# Fitting an antibody Fv to an FeS cluster biogenesis protein

How do you grip a surface where lysines and acidic side chains surround a few patches of nonpolar carbon and exposed backbone? Each charge a binder covers gives up water and needs something in return. That was the problem at this site on an FeS cluster biogenesis domain-containing protein from Lactobacillaceae. All structures and binding outcomes here were predicted, and none was tested experimentally.

Target: MKITITDAAKSKIKNRLNGEYKLLLNFDDGVGNYSDVGSCAIGISFDLLAVKPEDNDPAFDDSLDSDLGPIYIKGYSKSYLDQGLKLDVNYNELVLKGDAGMLDGNVALKDER

Starting Fv: VH: QVQLQESGPGLVAPSQSLSITCTVSGFSLKNYNINWVRQPPGKGLEWLGMIRASGSTAYNSALKSRLSISKDNSKSQVFLKMNSLHTDDTARYYCARQFLSFLLYWGQGTTLTVSS VL: DIVLTQSPASLSASVGETVTITCRASGNIGVDLAWYQQKQGKSPQLLVYYVDRLKDGVPSRFSGSGSGTQYSLKINSLQPDDFGSYYCQHGEFNSVTFGGGTKLEIK

A model of the two together, with the target as the first chain:
Amino acid sequence: MKITITDAAKSKIKNRLNGEYKLLLNFDDGVGNYSDVGSCAIGISFDLLAVKPEDNDPAFDDSLDSDLGPIYIKGYSKSYLDQGLKLDVNYNELVLKGDAGMLDGNVALKDER
Amino acid sequence: QVQLQESGPGLVAPSQSLSITCTVSGFSLKNYNINWVRQPPGKGLEWLGMIRASGSTAYNSALKSRLSISKDNSKSQVFLKMNSLHTDDTARYYCARQFLSFLLYWGQGTTLTVSS
Amino acid sequence: DIVLTQSPASLSASVGETVTITCRASGNIGVDLAWYQQKQGKSPQLLVYYVDRLKDGVPSRFSGSGSGTQYSLKINSLQPDDFGSYYCQHGEFNSVTFGGGTKLEIK
Repeated sequence: MKITITDAAKSKIKNRLNGEYKLLLNFDDGVGNYSDVGSCAIGISFDLLAVKPEDNDPAFDDSLDSDLGPIYIKGYSKSYLDQGLKLDVNYNELVLKGDAGMLDGNVALKDER
Repeated sequence: QVQLQESGPGLVAPSQSLSITCTVSGFSLKNYNINWVRQPPGKGLEWLGMIRASGSTAYNSALKSRLSISKDNSKSQVFLKMNSLHTDDTARYYCARQFLSFLLYWGQGTTLTVSS
Repeated sequence: DIVLTQSPASLSASVGETVTITCRASGNIGVDLAWYQQKQGKSPQLLVYYVDRLKDGVPSRFSGSGSGTQYSLKINSLQPDDFGSYYCQHGEFNSVTFGGGTKLEIK
């Protein structure tokens, strides 16, 4: 599965993050090290996380191909992802889109290193 | 620590096939893209192709018909195969681990000489 | 595919001088440009990524700049260890492209 990252999104990521990291697209559902325990999102909610390259959260067991390399995901979160995935910027926020439209209008970019 | 090390046959006759192995340590191949780059003596760098964390591949369009990249995640090995060698394939061959769209960690390279 | 044209192909300079190497892209490449240094007999090493971001441990006398299709690597106060070859690089989803290289020699 592929995700397209627009030039605007690449610039936003560049401006927020320095040094070495790997990227997670976190379905914020209360599972894993980077979601609130006991949180259960009613709608689709994603974060883009920078973690240490050596980080190994077992919840993130799959990945998306991108021109920024792999973006790691919780494999079961694929059921909430669409074809034609795109990470873009709208109104100064990262947004996640698919072929069917907006998946998340506010993807938080967080440095979890 | 992240390490990559290339190993290959050193000397191969024209028209034969090449197989070079990149052995990695300090990280899991299932999580990173690996690129192959070569450098003929006294010349610049030429990208050959990549294998992604997912196992999908991409190749230099000029060489695509002769190249195959595969990997074995459990052995921490990436394989470069090239068919129909000719003397212009004489070069130092590198594997490198990708960070974003850039090549951050490189092996020391292995030299291939194609000569009768 | 994007083509990167580096200039000059070779350059002679003295220790202490300031030099600039340029990389021109055949189309807009945005922030996806890196610079590598390669010393004789060694593997290439990443110097600058994201146009202007120095890799950790790279001296601040190195700097990258540019946008769109025109990019530069500047080396202030050249040191003996700076002589070697320099390459620009752009990466896309299905391809990686290098410039032709610039050989920096002691005058």

Numbering is sequential along each chain. Binder residues are labelled heavy or light, and unlabelled residues belong to the target. Each variant was made from, and compared with, the best design so far, called the parent.

## 1. Heavy N31S

Heavy N31 lay against target Y72 and hydrogen-bonded to it through its own backbone. The mutation was predicted to make the Fv a tighter binder, and it was kept. Serine preserved both interactions, so the contacts did not explain the gain.

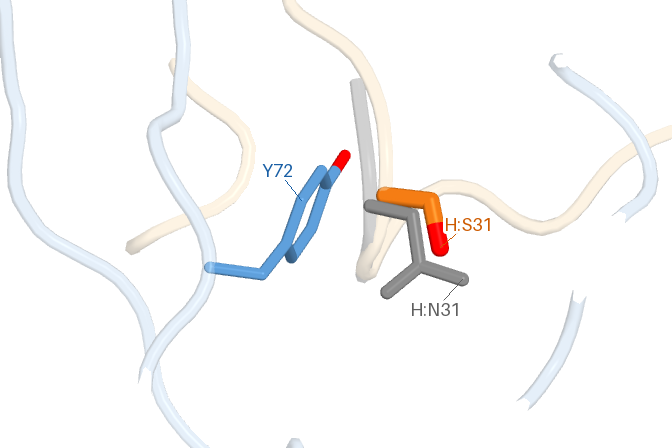
Heavy N31S beside Y72, with the old side chain gray, the new one orange and target residues blue. In every panel, a dashed line is a polar contact in that particular model; some don't hold up in repeat predictions, and the text doesn't count them.

## 2. Light G30S + N94D

Neither light G30 nor light N94 had a consistent contact with the target. The pair was predicted to enhance affinity and joined the parent. Light S30 now rested against D7, while light D94 made no lasting contact. Serine may have extended the interface, but the mutations were never separated.

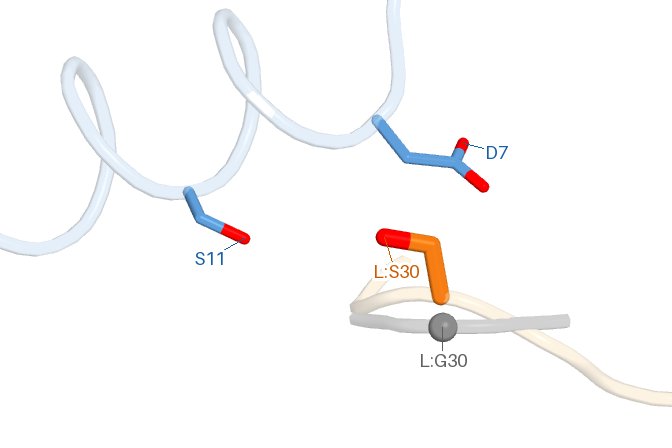
Light G30S with target D7 and S11.

## 3. Heavy R52D + S56R + L104I, light V31I

Heavy R52 leaned on D65 and heavy S56 hydrogen-bonded to it. Heavy L104 touched E20, and light V31 touched K14. This variant was predicted to be a far poorer binder than the parent and was dropped. No reliable complex emerged. Replacing arginine with an acid beside D65 was one plausible cause.

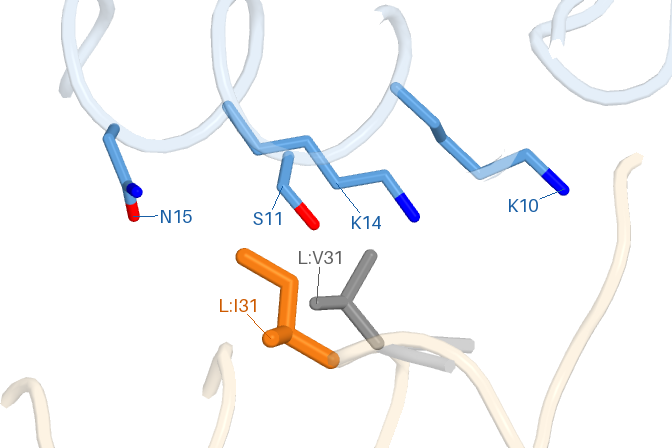
Light V31I with target K10, S11, K14 and N15.

## 4. Heavy Y32F + F99L

Heavy Y32 hydrogen-bonded to the backbone of P53, and heavy F99 covered E20 and Y21. Computed affinity barely changed, so the parent stayed. The hydrogen bond disappeared with the hydroxyl, heavy L99 met E20 and P53, and heavy R97 switched its salt bridge from E20 to E54. The rearrangement may have offset the losses.

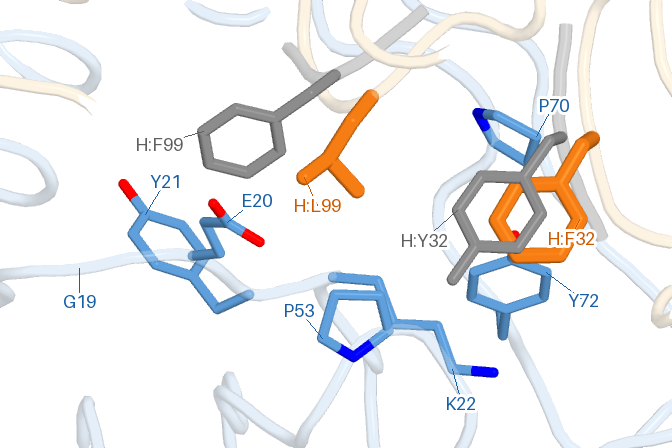
Heavy F99L + Y32F with target E20, Y21, P53, P70 and Y72.

## 5. Heavy N33D + F99W, light Y50F + R53N

Heavy N33 grazed G69 and P70, and heavy F99 covered E20 and Y21. Light Y50 and light R53 both engaged K14, the arginine also bonding to N18 and the L17 backbone. The variant was predicted to bind more tightly and became the parent.

Heavy W99 spread across G19, E20 and Y21 and hydrogen-bonded to the Y21 backbone, which a phenylalanine side chain cannot do. Heavy D33 settled against P70, light F50 added contact with L68, and light N53 hydrogen-bonded to K14. The larger, bond-donating indole was an attractive explanation, though no mutation could be credited alone.

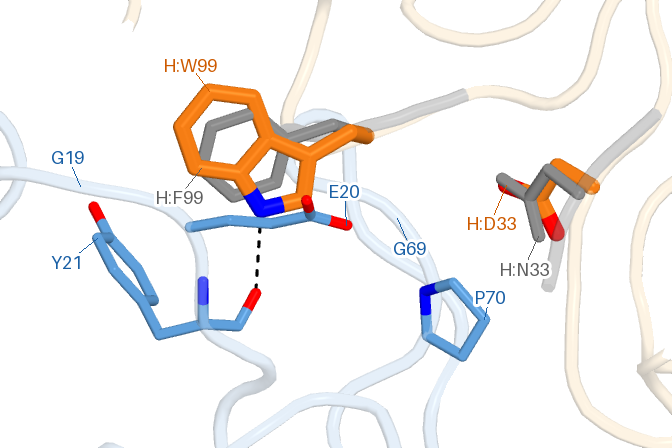
Heavy F99W + N33D with target G19, E20, Y21, G69 and P70.

## 6. Heavy Q98T + L100Y, light D32N + Y49N

Heavy Q98 skimmed D67 and G69, and heavy L100 nestled against Y21 and L68. Light D32 formed a salt bridge with K10, and light Y49 bonded to the G19 backbone. The set was predicted to reduce affinity sharply and was discarded. Heavy Y100 reached L23 and hydrogen-bonded to Y21, but both light-chain interactions vanished, as did the heavy R97 bridge to E20. Those losses, or the bulkier tyrosine, could have been responsible.

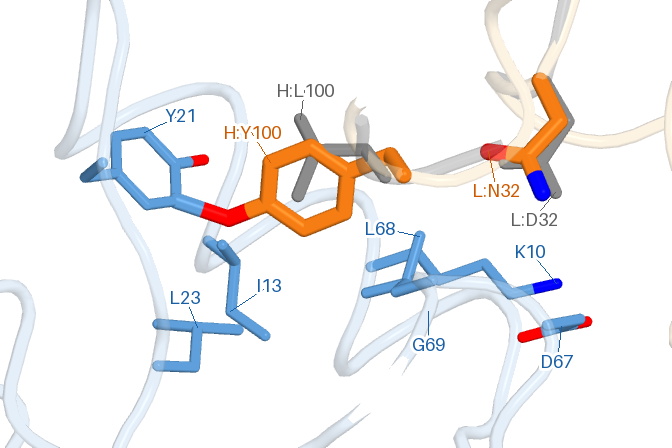
Heavy L100Y and light D32N with target K10, Y21, L23, D67 and L68.

## 7. Heavy L104R

Heavy L104 rested against E20. Arginine gave a roughly equivalent predicted binder and was not adopted. It formed a salt bridge with E20 while heavy R97 lost its own, suggesting that one partner had simply replaced another.

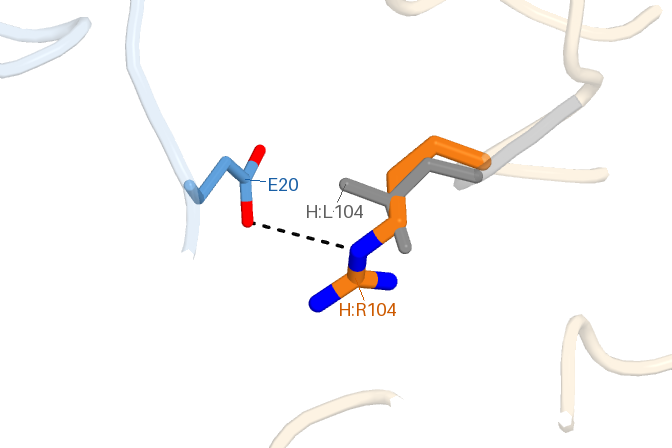
Heavy L104R beside target E20.

## 8. Heavy L100Y, light D52S

Heavy L100 sat against Y21 and L68, and light D52 paired with K14. The variant showed a large loss of computed affinity and was set aside. Heavy Y100 hydrogen-bonded to Y21 and the G19 backbone, but heavy W99 lost its packing against Y21. The K14 salt bridge and the light F50 backbone bond to K14 also went. Crowding near Y21 and a looser hold on K14 were both plausible.

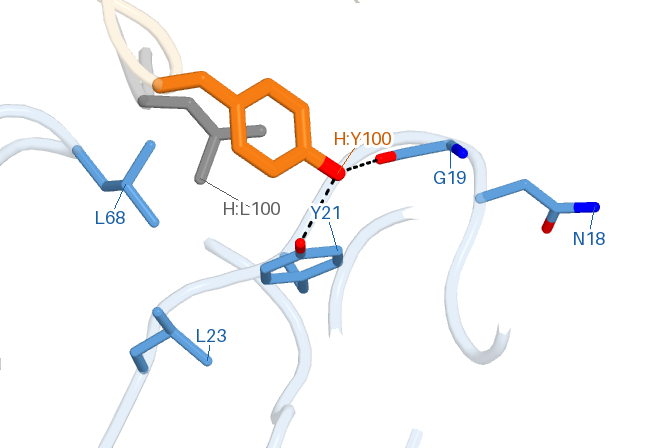
Heavy L100Y with target G19, Y21, L23 and L68.

## 9. Heavy S54D, light Y49Q

Heavy S54 hydrogen-bonded to D65, and light Y49 to the G19 backbone. These mutations were predicted to make a much looser binder and were not kept. Both bonds disappeared, and heavy R52 left D65. Aspartate probably could not replace a hydroxyl donor facing another acid, while glutamine seemed too short to reach G19 properly.

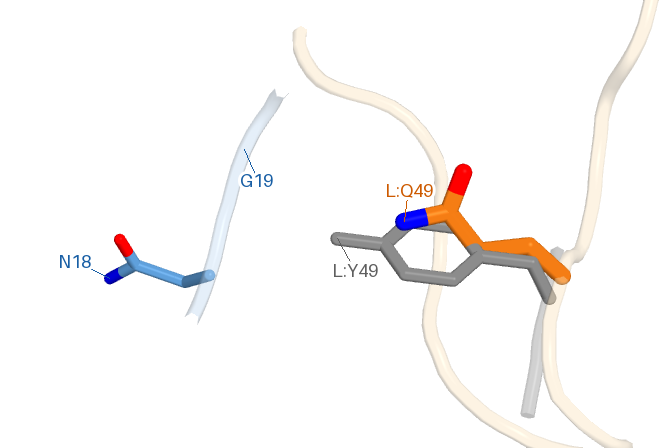
Light Y49Q with target N18 and G19.

## 10. Heavy S31R + R97T

Heavy S31 touched Y72, and heavy R97 bridged to E20. The pair was predicted to be about affinity-neutral, leaving the parent in place. Heavy T97 gave up the bridge. Heavy R31 retained Y72 and bonded to the F60 backbone, but approached the like charge of K22. Either the bridge mattered little or the new bond compensated.

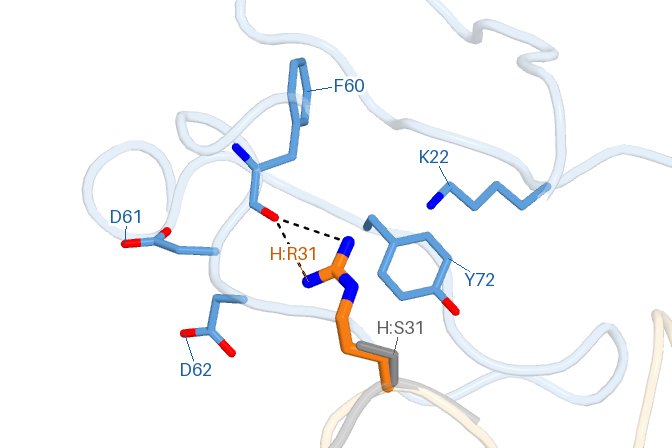
Heavy S31R with target K22, F60 and Y72.

## 11. Light D32L

Light D32 paired with K10 but also sat near the acidic D67. Leucine made an essentially equivalent binder in the prediction and was not carried forward. It still lay against K10. Losing attraction and repulsion together may have cancelled out.

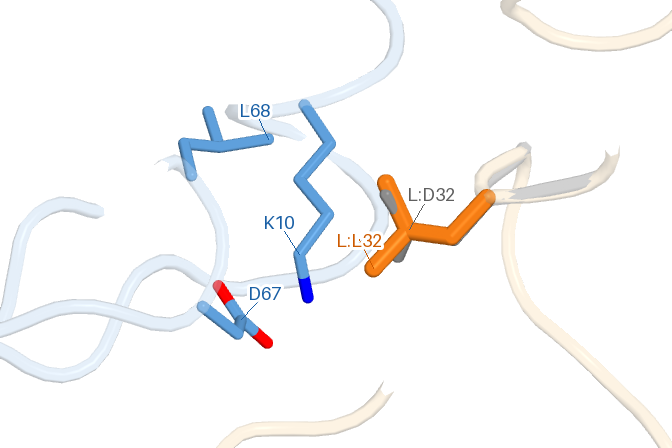
Light D32L with target K10, D67 and L68.

## 12. Light N53R

Light N53 hydrogen-bonded to K14. Restoring the original arginine left computed affinity about unchanged, and asparagine stayed. Arginine lay along K14 and bonded to its backbone, at the price of bringing positive charges together. This suggested that the gain in variant 5 came mainly from its other mutations.

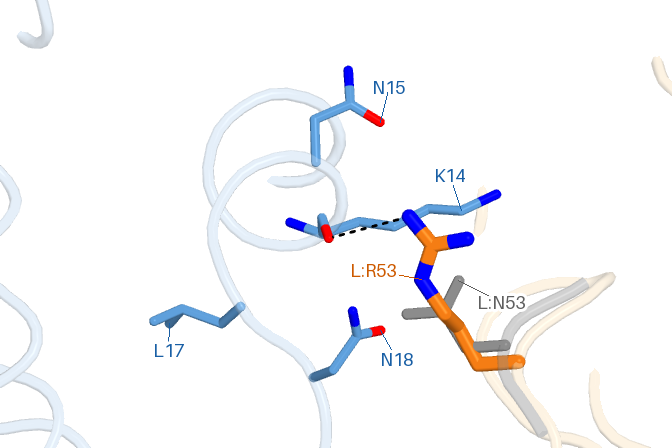
Light N53R with target K14, N15, L17 and N18.

## 13. Heavy D33E + S54D + W99F + L104M

Heavy D33 touched P70, heavy S54 bonded to D65, heavy W99 spanned G19 to Y21, and heavy L104 touched E20. The variant was predicted to bind far more loosely and was dropped. Heavy E33 and heavy M104 kept the old contacts. Heavy F99 lost G19 and the Y21 backbone bond, while heavy D54 faced D65 charge to charge. As in variant 9, heavy R52 left D65, strengthening the suspicion against an acid at heavy 54.

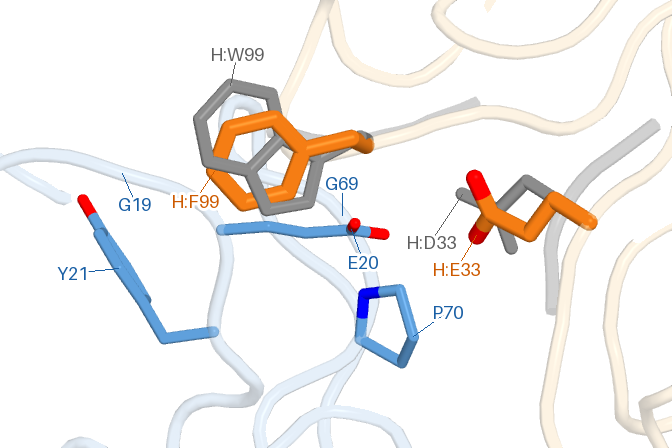
Heavy W99F + D33E with target G19, E20, Y21, G69 and P70.

## 14. Heavy W99Y + L100R, light D32E + E92R

Heavy W99 and heavy L100 together covered G19 to Y21 and L68. Light D32 bridged to K10, and light E92 brushed D67. The combination was predicted to be strongly affinity-reducing and was discarded. It gave no trustworthy binding geometry, so explanations were speculative, but burying arginine in the leucine's nonpolar spot could have been costly.

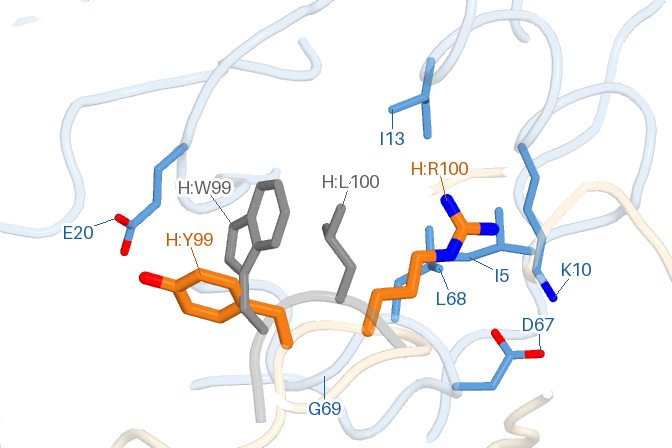
Heavy W99Y + L100R laid onto the parent's pose, with target K10, I13, E20 and L68.

## 15. Heavy W99H + S101W, light N53M + K55Y

Heavy W99 covered G19 to Y21, and light N53 bonded to K14. Heavy S101 only skirted D67 and L68, as light K55 did E20. This was predicted to be a poorer binder, so the parent remained. Heavy H99 bonded to the G19 and Y21 backbones but offered a smaller ring. Light M53 touched K14 and N18 without hydrogen bonding, and neither heavy W101 nor light Y55 gained real contact. Reduced packing, including light F50 leaving L68, may have mattered.

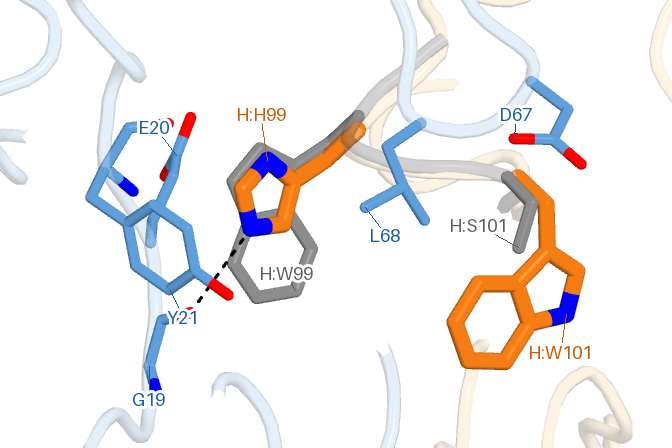
Heavy W99H + S101W with target G19, E20, Y21, D67 and L68.

## 16. Heavy S31N + Q98R + Y105Q, light N53S

Heavy S31 touched Y72, heavy Q98 skimmed D67 and G69, heavy Y105 bonded to E20, and light N53 bonded to K14. Predicted affinity showed no appreciable change, and the parent stood. Heavy N31 kept Y72, and heavy R98 gained a bond to the D67 backbone, perhaps balancing the bonds lost to E20 and K14.

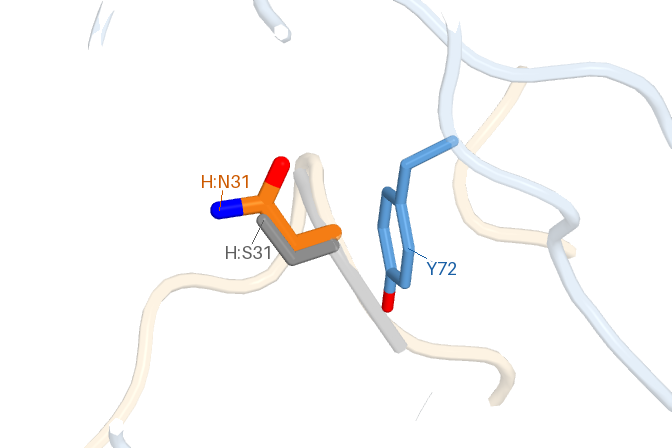
Heavy S31N beside target Y72.

## What the predictions favor

The best design was variant 5, carrying heavy N31S + N33D + F99W and light G30S + Y50F + R53N + N94D. Its interface was modelled with confidence, and it was predicted to bind far better than the starting Fv.

Final Fv: VH: QVQLQESGPGLVAPSQSLSITCTVSGFSLKSYDINWVRQPPGKGLEWLGMIRASGSTAYNSALKSRLSISKDNSKSQVFLKMNSLHTDDTARYYCARQWLSFLLYWGQGTTLTVSS VL: DIVLTQSPASLSASVGETVTITCRASGNISVDLAWYQQKQGKSPQLLVYFVDNLKDGVPSRFSGSGSGTQYSLKINSLQPDDFGSYYCQHGEFDSVTFGGGTKLEIK

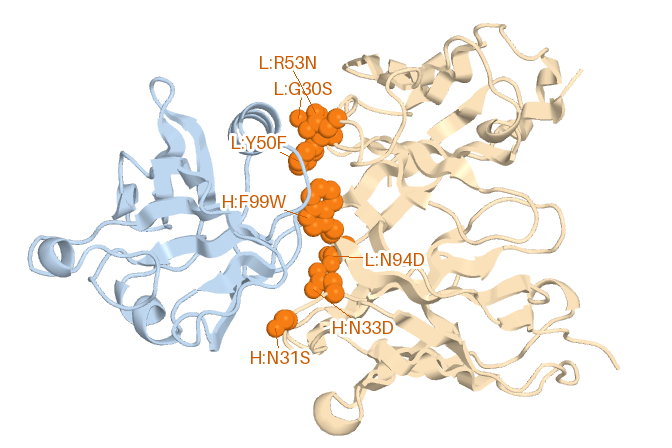
The final complex, with the target pale blue, the binder pale orange and the side chains that differ from the start as orange spheres.

The predictions favored tryptophan at heavy 99 across G19 to Y21, beside a compact, nonpolar leucine at heavy 100 against Y21 and L68. They favored small hydroxyl donors at heavy 54 and 56 for D65, with arginine at heavy 52 nearby. On the light chain, the preferred arrangement had tyrosine at 49 reaching the G19 backbone, and an aromatic ring at 50 and an acid at 52 holding K14. Most of these preferences were inferred from combined mutations.

Serine was favored over asparagine at heavy 31 when changed alone, while light 32, light 53 and heavy 104 tolerated quite different side chains. The changes to avoid, each repeatedly present in variants with large predicted losses, were acids facing D65, larger and more polar side chains at heavy 100, and shorter side chains at light 49.